Student: This site on a bacterial HEPN domain-containing protein mixes aromatic and aliphatic side chains with many charges. How can a helical minibinder cover the greasy parts while satisfying the charged ones?

The target: MGDLICYQGRVKSKTLTWLELAKNDLEFAKEILENKKRPHYAAHFCHQAVEKLFKAVIQEKTNDIPLRTHNFKLLCQQAKINIPEERMKWLLSLSPHYIGTKYPEDVFKLYKQYSQRFTETLYKQTKEFFEWLKTSYLK

The starting binder: DDDDDYEIIIEFIRFLRDRRRKYGAQLKRLEKELDKDSSEEIKEAIYELRQLLEMLEFFKEELEEEA

Predicted complex (target, then binder):
Amino acid sequence: MGDLICYQGRVKSKTLTWLELAKNDLEFAKEILENKKRPHYAAHFCHQAVEKLFKAVIQEKTNDIPLRTHNFKLLCQQAKINIPEERMKWLLSLSPHYIGTKYPEDVFKLYKQYSQRFTETLYKQTKEFFEWLKTSYLK
Amino acid sequence: DDDDDYEIIIEFIRFLRDRRRKYGAQLKRLEKELDKDSSEEIKEAIYELRQLLEMLEFFKEELEEEA
Repeated sequence: MGDLICYQGRVKSKTLTWLELAKNDLEFAKEILENKKRPHYAAHFCHQAVEKLFKAVIQEKTNDIPLRTHNFKLLCQQAKINIPEERMKWLLSLSPHYIGTKYPEDVFKLYKQYSQRFTETLYKQTKEFFEWLKTSYLK
Repeated sequence: DDDDDYEIIIEFIRFLRDRRRKYGAQLKRLEKELDKDSSEEIKEAIYELRQLLEMLEFFKEELEEEA
């Protein structure tokens, strides 16, 4: 009798897959910050953790396949949920932290824009939003 | 704020490698499930995990060039 069976009584099994992936990214962001090596990588995984959590919400609340997008407005629309205005402002401020380039010179420039302290604050805000979204829509 | 410590960078590269191995194992498990059940939901999770693994490889290579 595993946790997965109890969870299936509350959420869909495919939702658990997305939720596991989202939790892994959030924990990975924390581990990167604890190693203090490349905070911009941690910021990227903060973005990815929330994105995957929205995909879990989409999977749970709809019969749709989550869109392949990094656009939080589209993911909110697909999830058919309403996010309070202040939380939406924060969520959209998370968008620039996705690293979409594979050019090392661009990533190095991003690296210079991130301090450890800024990114620790971002992680805390991300974890708070993550837990709010999960509790609100996935229980 | 000098982060040119090569030993610390090399340990972080090893950390990234260990995480790639962990997610690679998760990917293999999902691929086996897809072979048994051709679910579109599993396909999307596999796509995301492959994107993650590609990004981790890019980060590792970037650090190796700077080390």

Tutor: Every structure and outcome here is computed; none of these binders has been made or measured. Each mutant is compared with the baseline, the best design so far.

Student: Binder Asp3, in helix 1, has no lasting contact; Phe58, in helix 2, meets target Lys102, Pro104 and Val107. Is p.Asp3Ile/p.Phe58Asp a predicted improvement?

Tutor: No, a step backward, and the binder cannot be placed reliably. Putting a carboxylate against nonpolar surface may be the cost.

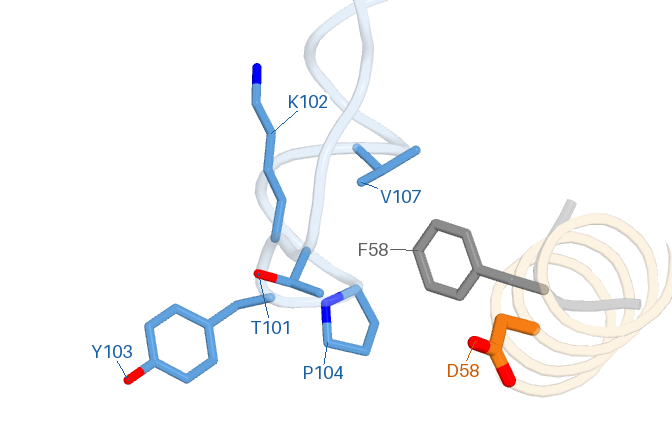
The p.Phe58Asp site, old side chain gray and new orange, with target Lys102, Pro104 and Val107 in blue. Dashes in these pictures mark polar contacts in a single prediction; the text counts only contacts that most of the models share.

Student: In helix 1, Ile8 touches target Lys37; in helix 2, Phe59 meets target Tyr41, Phe45 and Ile99. How does p.Ile8Lys/p.Phe59Leu fare?

Tutor: Far better in the prediction, so it becomes the baseline. Lys8 grazes target Asn35, while Leu59 nestles against target Ile32, Arg38 and Tyr41, its backbone hydrogen-bonding to Tyr41. Leucine may fit more easily, though neither substitution is isolated.

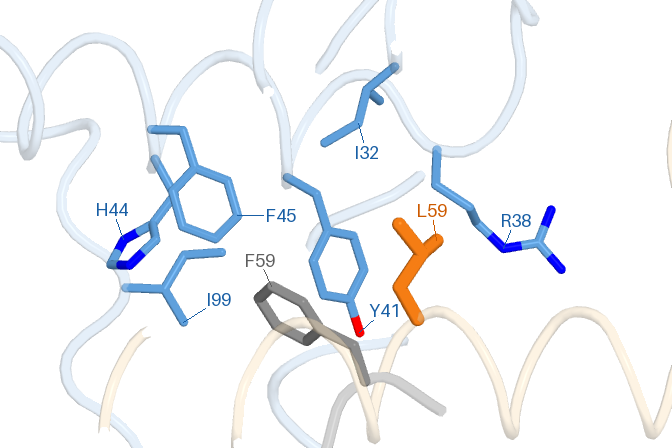
p.Phe59Leu among target Ile32, Arg38, Tyr41 and Phe45.

Student: Phe12, in helix 1, rests on target Ile32 and Asn35; Glu66, in helix 2, pairs with target Arg38. Is p.Phe12Asn/p.Glu66Gln tolerated?

Tutor: No, predicted affinity falls sharply, and no dependable pose emerges. Giving up both a ring and a salt bridge probably costs too much.

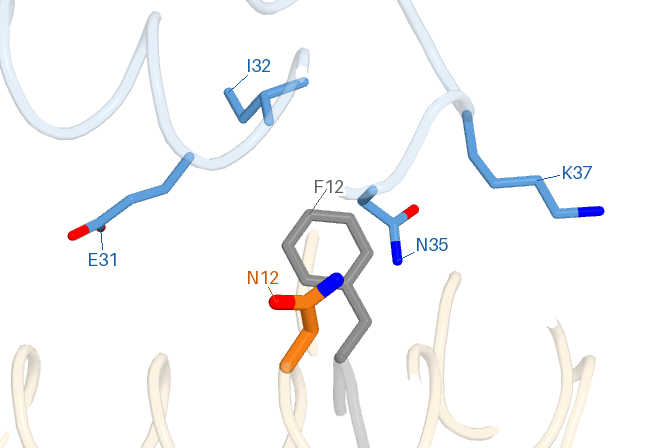
p.Phe12Asn beside target Ile32 and Asn35.

Student: Arg19, in helix 1, forms a salt bridge with target Glu31. Is p.Phe12Trp/p.Arg19Tyr stronger or weaker?

Tutor: Much weaker, as modelled. Trp12 keeps phenylalanine's partners and adds target Lys37, and Tyr19 lies against target Phe28 and Glu31. Extra aromatic surface apparently cannot repay the lost charge pair.

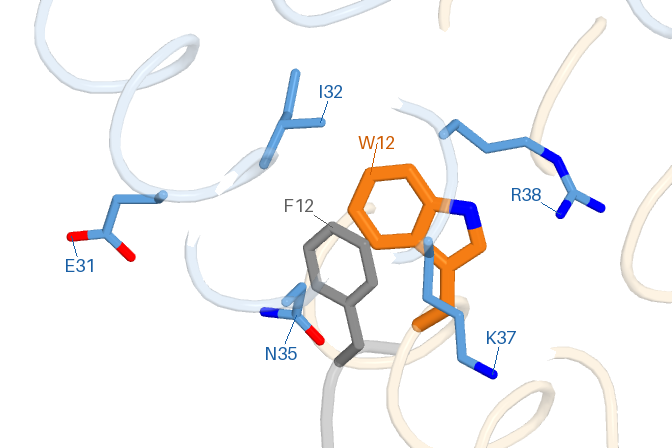
p.Phe12Trp with target Ile32, Asn35 and Lys37.

Student: Glu44, in helix 2, touches target Trp18 and pairs with target Arg68. Does p.Phe12Tyr/p.Glu44Lys improve on the baseline?

Tutor: No, it is a large predicted setback. Tyr12 leaves target Ile32 and hydrogen-bonds to the target's Lys37 backbone. Lys44 bonds to the target's Pro66 backbone, probably a poor exchange for the salt bridge.

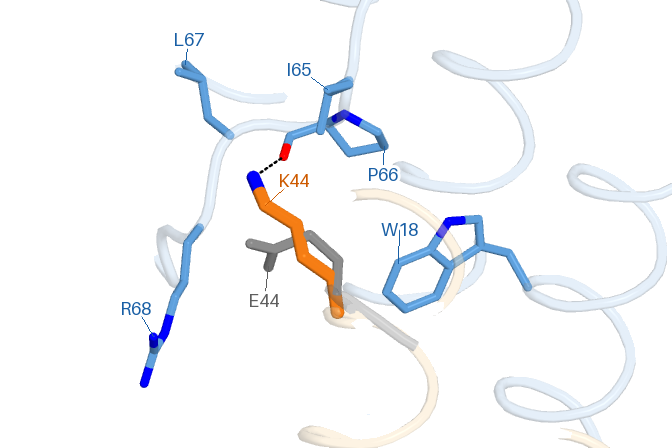
p.Glu44Lys near target Trp18, Pro66 and Arg68.

Student: In helix 2, Phe58 covers target Tyr41, Lys102, Pro104 and Val107, and Glu62 engages target Arg38, Tyr41 and Phe108. How does p.Phe58Val/p.Glu62Asp do?

Tutor: It is predicted to do better, and both substitutions are carried forward. Val58 retains target Tyr41 and Val107, Asp62 keeps glutamate's partners, and binder Met55 gains target Lys102. Shorter side chains may let the helix settle closer.

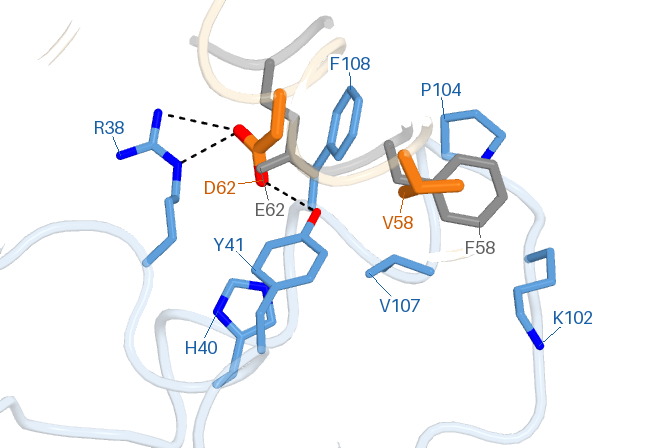
p.Phe58Val/p.Glu62Asp with target Arg38, Tyr41, Val107 and Phe108.

Student: Binder Arg19 still pairs with target Glu31, and Tyr47, in helix 2, leans on target Arg68. Does p.Arg19Gln/p.Tyr47His preserve affinity?

Tutor: No, computed affinity drops. His47 still touches target Arg68, but Gln19 rests on target Phe28 without a salt bridge, the likelier cost.

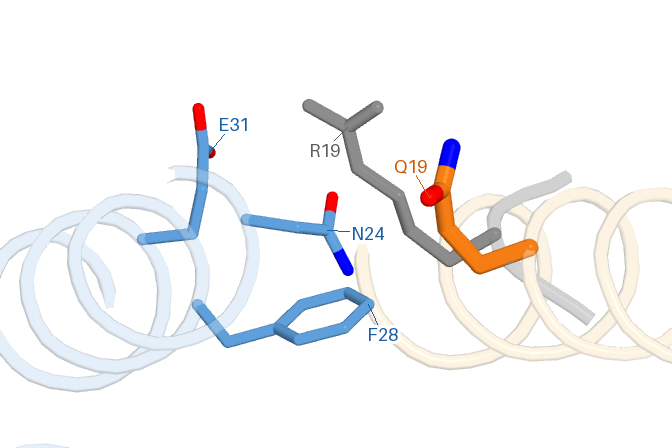
p.Arg19Gln beside target Phe28 and Glu31.

Student: Glu65, in helix 2, touches target Phe108. Does p.Arg19Asn/p.Glu65Leu bind more strongly or more weakly?

Tutor: Far more weakly, by prediction. Leu65 keeps that contact and Asn19 meets target Phe28. Again, a neutral amide seems unable to replace arginine opposite target Glu31.

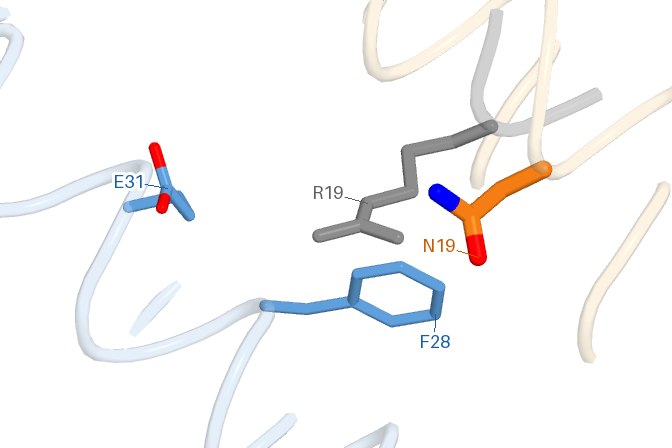
p.Arg19Asn beside target Phe28 and Glu31.

Student: Glu41, in helix 2, contacts target Lys14 and Ile65, while Tyr47 rests on target Arg68. Is p.Glu41Asp/p.Tyr47Glu an improvement?

Tutor: No, a long step backward in the prediction. Asp41 pairs with target Lys14 and Glu47 with target Arg68, yet binder Arg19 loses its bridge and Met55 leaves target His44 and Ile99. The new pairs may pull the binder out of position.

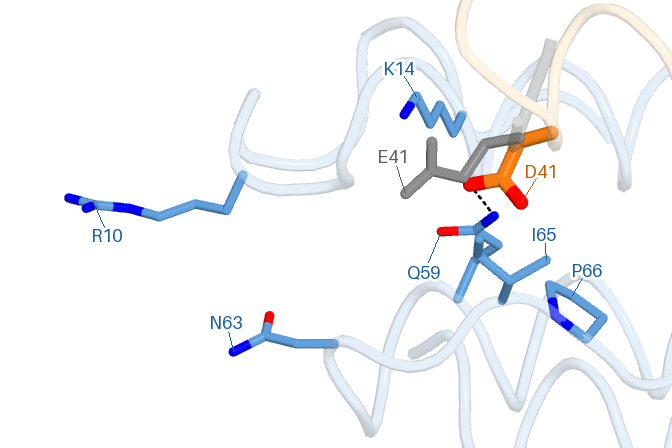
p.Glu41Asp with target Lys14, Gln59 and Ile65.

Student: How does p.Glu41Asp/p.Glu65Arg fare, combining that aspartate with a change opposite target Phe108?

Tutor: Better, as computed, making it the new baseline. Asp41 again pairs with target Lys14, and Arg65 lies against target Phe108. This suggests Glu47 is the previous mutant's liability, although neither substitution here earns sole credit.

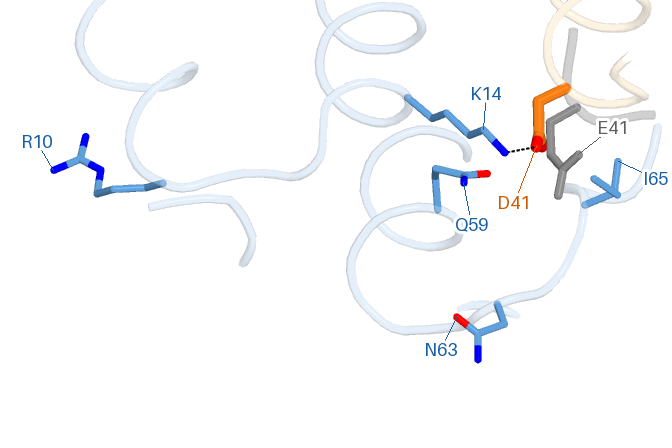
p.Glu41Asp near target Lys14 and Ile65.

Student: Binder Phe12 now touches target Ile32, Asn35 and Lys37; Glu44 still pairs with target Arg68. Is p.Phe12Leu/p.Glu44Arg tolerated?

Tutor: No, much predicted affinity is lost. Leu12 keeps only target Asn35, and Arg44 sits close to the target's positive Lys55 and Arg68. Thinner packing and repulsion plausibly both contribute.

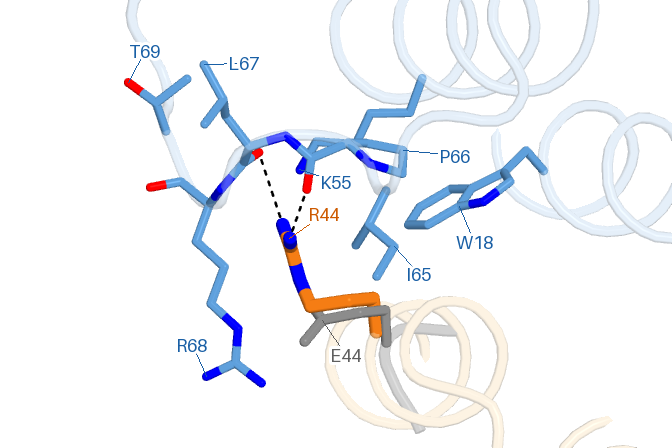
p.Glu44Arg among target Trp18, Lys55 and Arg68.

Student: Gln26, in helix 1, hydrogen-bonds to target Glu20 and Asn24. Glu48, in helix 2, bridges target Lys52 and Lys55, though near target Glu51. Is p.Gln26Leu/p.Glu48Val stronger or weaker?

Tutor: Far weaker in the model. Leu26 finds no lasting partner, and Val48 merely touches target Trp18 and Lys52. The lost polar bonds seem to outweigh any relief from repulsion.

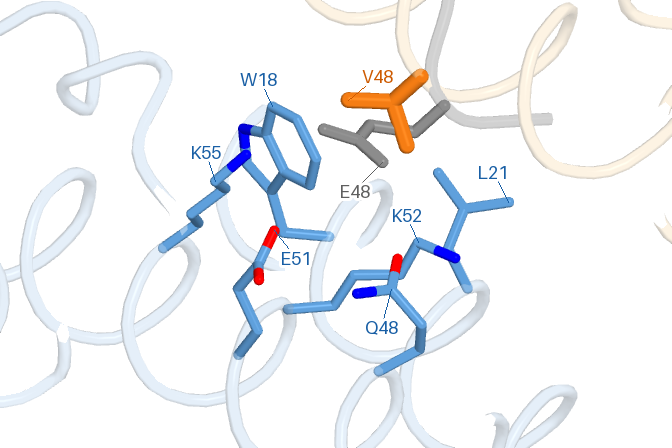
p.Glu48Val with target Trp18, Glu51, Lys52 and Lys55.

Student: In helix 2, Ala45 skims target Thr17, Trp18 and Leu21, and Leu56 meets target Phe28. Does p.Ala45Leu/p.Leu56Ala improve matters?

Tutor: No, it is predicted to be much worse. Leu45 presses on target Thr17 and Trp18, and Ala56 still reaches target Phe28, but binder Leu49 leaves target Leu21. Redistributing bulk may tilt the helix.

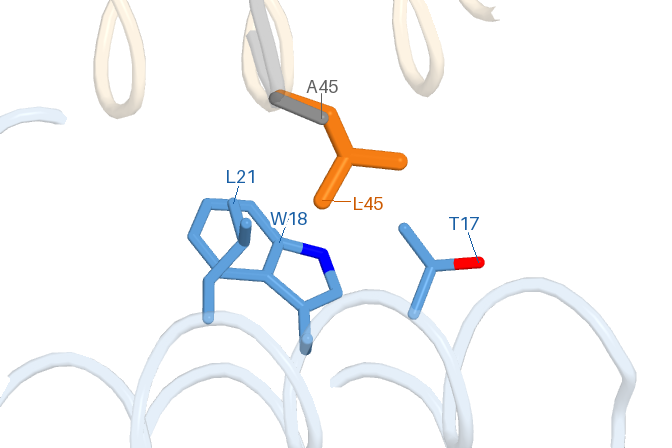
p.Ala45Leu against target Thr17, Trp18 and Leu21.

Student: Ile9, in helix 1, touches target Lys37; Met55, in helix 2, reaches target Tyr41, His44, Phe45, Ile99 and Lys102. How does p.Ile9Asn/p.Met55Leu fare?

Tutor: Far worse, by prediction. Asn9 hydrogen-bonds to target Lys37, which binder Phe12 no longer touches, and Leu55 misses target Ile99. Methionine's flexible length may suit this pocket.

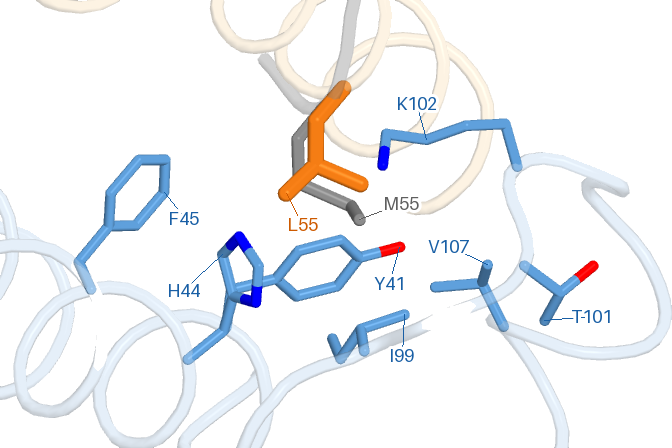
p.Met55Leu among target Tyr41, His44, Phe45 and Ile99.

Student: In helix 2, Leu49 meets target Leu21 and Leu52 meets target Phe45. Is p.Leu49Ala/p.Leu52Ser tolerated?

Tutor: Yes, with predicted affinity about unchanged, so the baseline stays. Ala49 only brushes target Leu21, while Ser52 hydrogen-bonds to target Asp25 and Lys52, perhaps offsetting the lost packing.

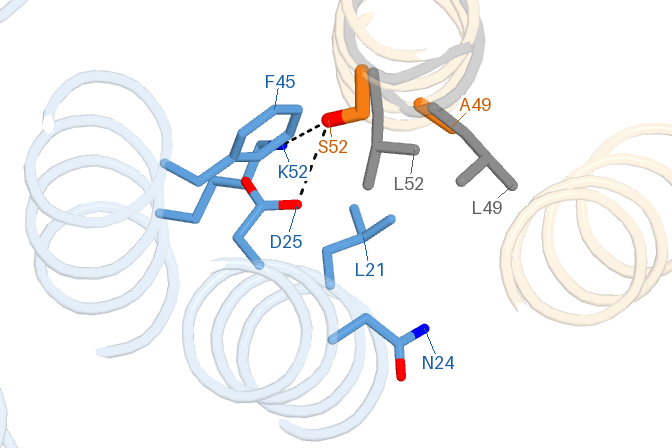
p.Leu49Ala/p.Leu52Ser with target Leu21, Asp25, Phe45 and Lys52.

Student: In helix 2, Glu61 touches target Pro104 and Phe108, and Arg65 shares the latter. Is p.Glu61Phe/p.Arg65Val stronger or weaker?

Tutor: Neither; modelled binding is roughly equivalent, and the baseline stands. Phe61 keeps both partners while Val65 loses steady contact, suggesting a forgiving edge.

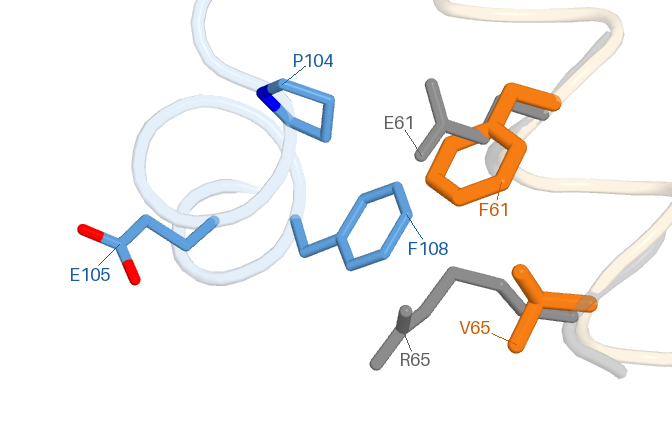
p.Glu61Phe/p.Arg65Val near target Pro104 and Phe108.

Student: With binder Phe12 on target Ile32, Asn35 and Lys37, and Glu61 as before, is p.Phe12Leu/p.Glu61Asp an improvement?

Tutor: No, a large predicted step backward. Leu12 retains only target Asn35, and Asp61 scarcely reaches target Phe108. Binder Arg19 switches from target Glu31 to Glu27 in both Leu12 mutants, hinting that the ring helps position helix 1.

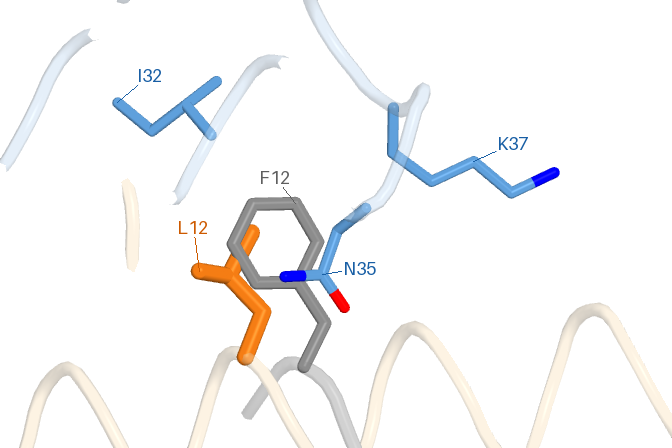
p.Phe12Leu beside target Ile32, Asn35 and Lys37.

Student: Which design comes out best?

Tutor: The one carrying p.Ile8Lys/p.Glu41Asp/p.Phe58Val/p.Phe59Leu/p.Glu62Asp/p.Glu65Arg. It is predicted to bind far better than the start, with a confidently modelled interface.

Its sequence: DDDDDYEKIIEFIRFLRDRRRKYGAQLKRLEKELDKDSSEDIKEAIYELRQLLEMLEVLKEDLEREA

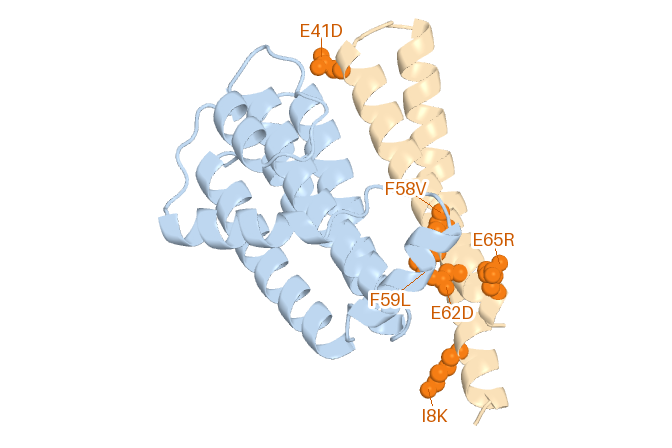
The final complex, target pale blue and binder pale orange, with side chains that differ from the start as orange spheres.

Student: What does this target want from a binder?

Tutor: Because substitutions come in pairs, single-position lessons are inferences. On binder helix 1, the predictions favor Phe12 against target Ile32, Asn35 and Lys37, positive Arg19 opposite target Glu31, and polar Gln26. On helix 2, they favor flexible Met55 and modest aliphatics at 58 and 59 around target Tyr41. They also favor acids at binder positions 41, 44, 48, 62 and 66, facing the target's lysines and arginines.

Binder positions 49, 52, 61 and 65 appear more permissive, at least in some pairings. The predictions argue against replacing binder Phe12, neutralizing Arg19, reversing Glu44's charge, stripping Glu48's, putting acids at 47 or 58, or shifting bulk from 56 to 45.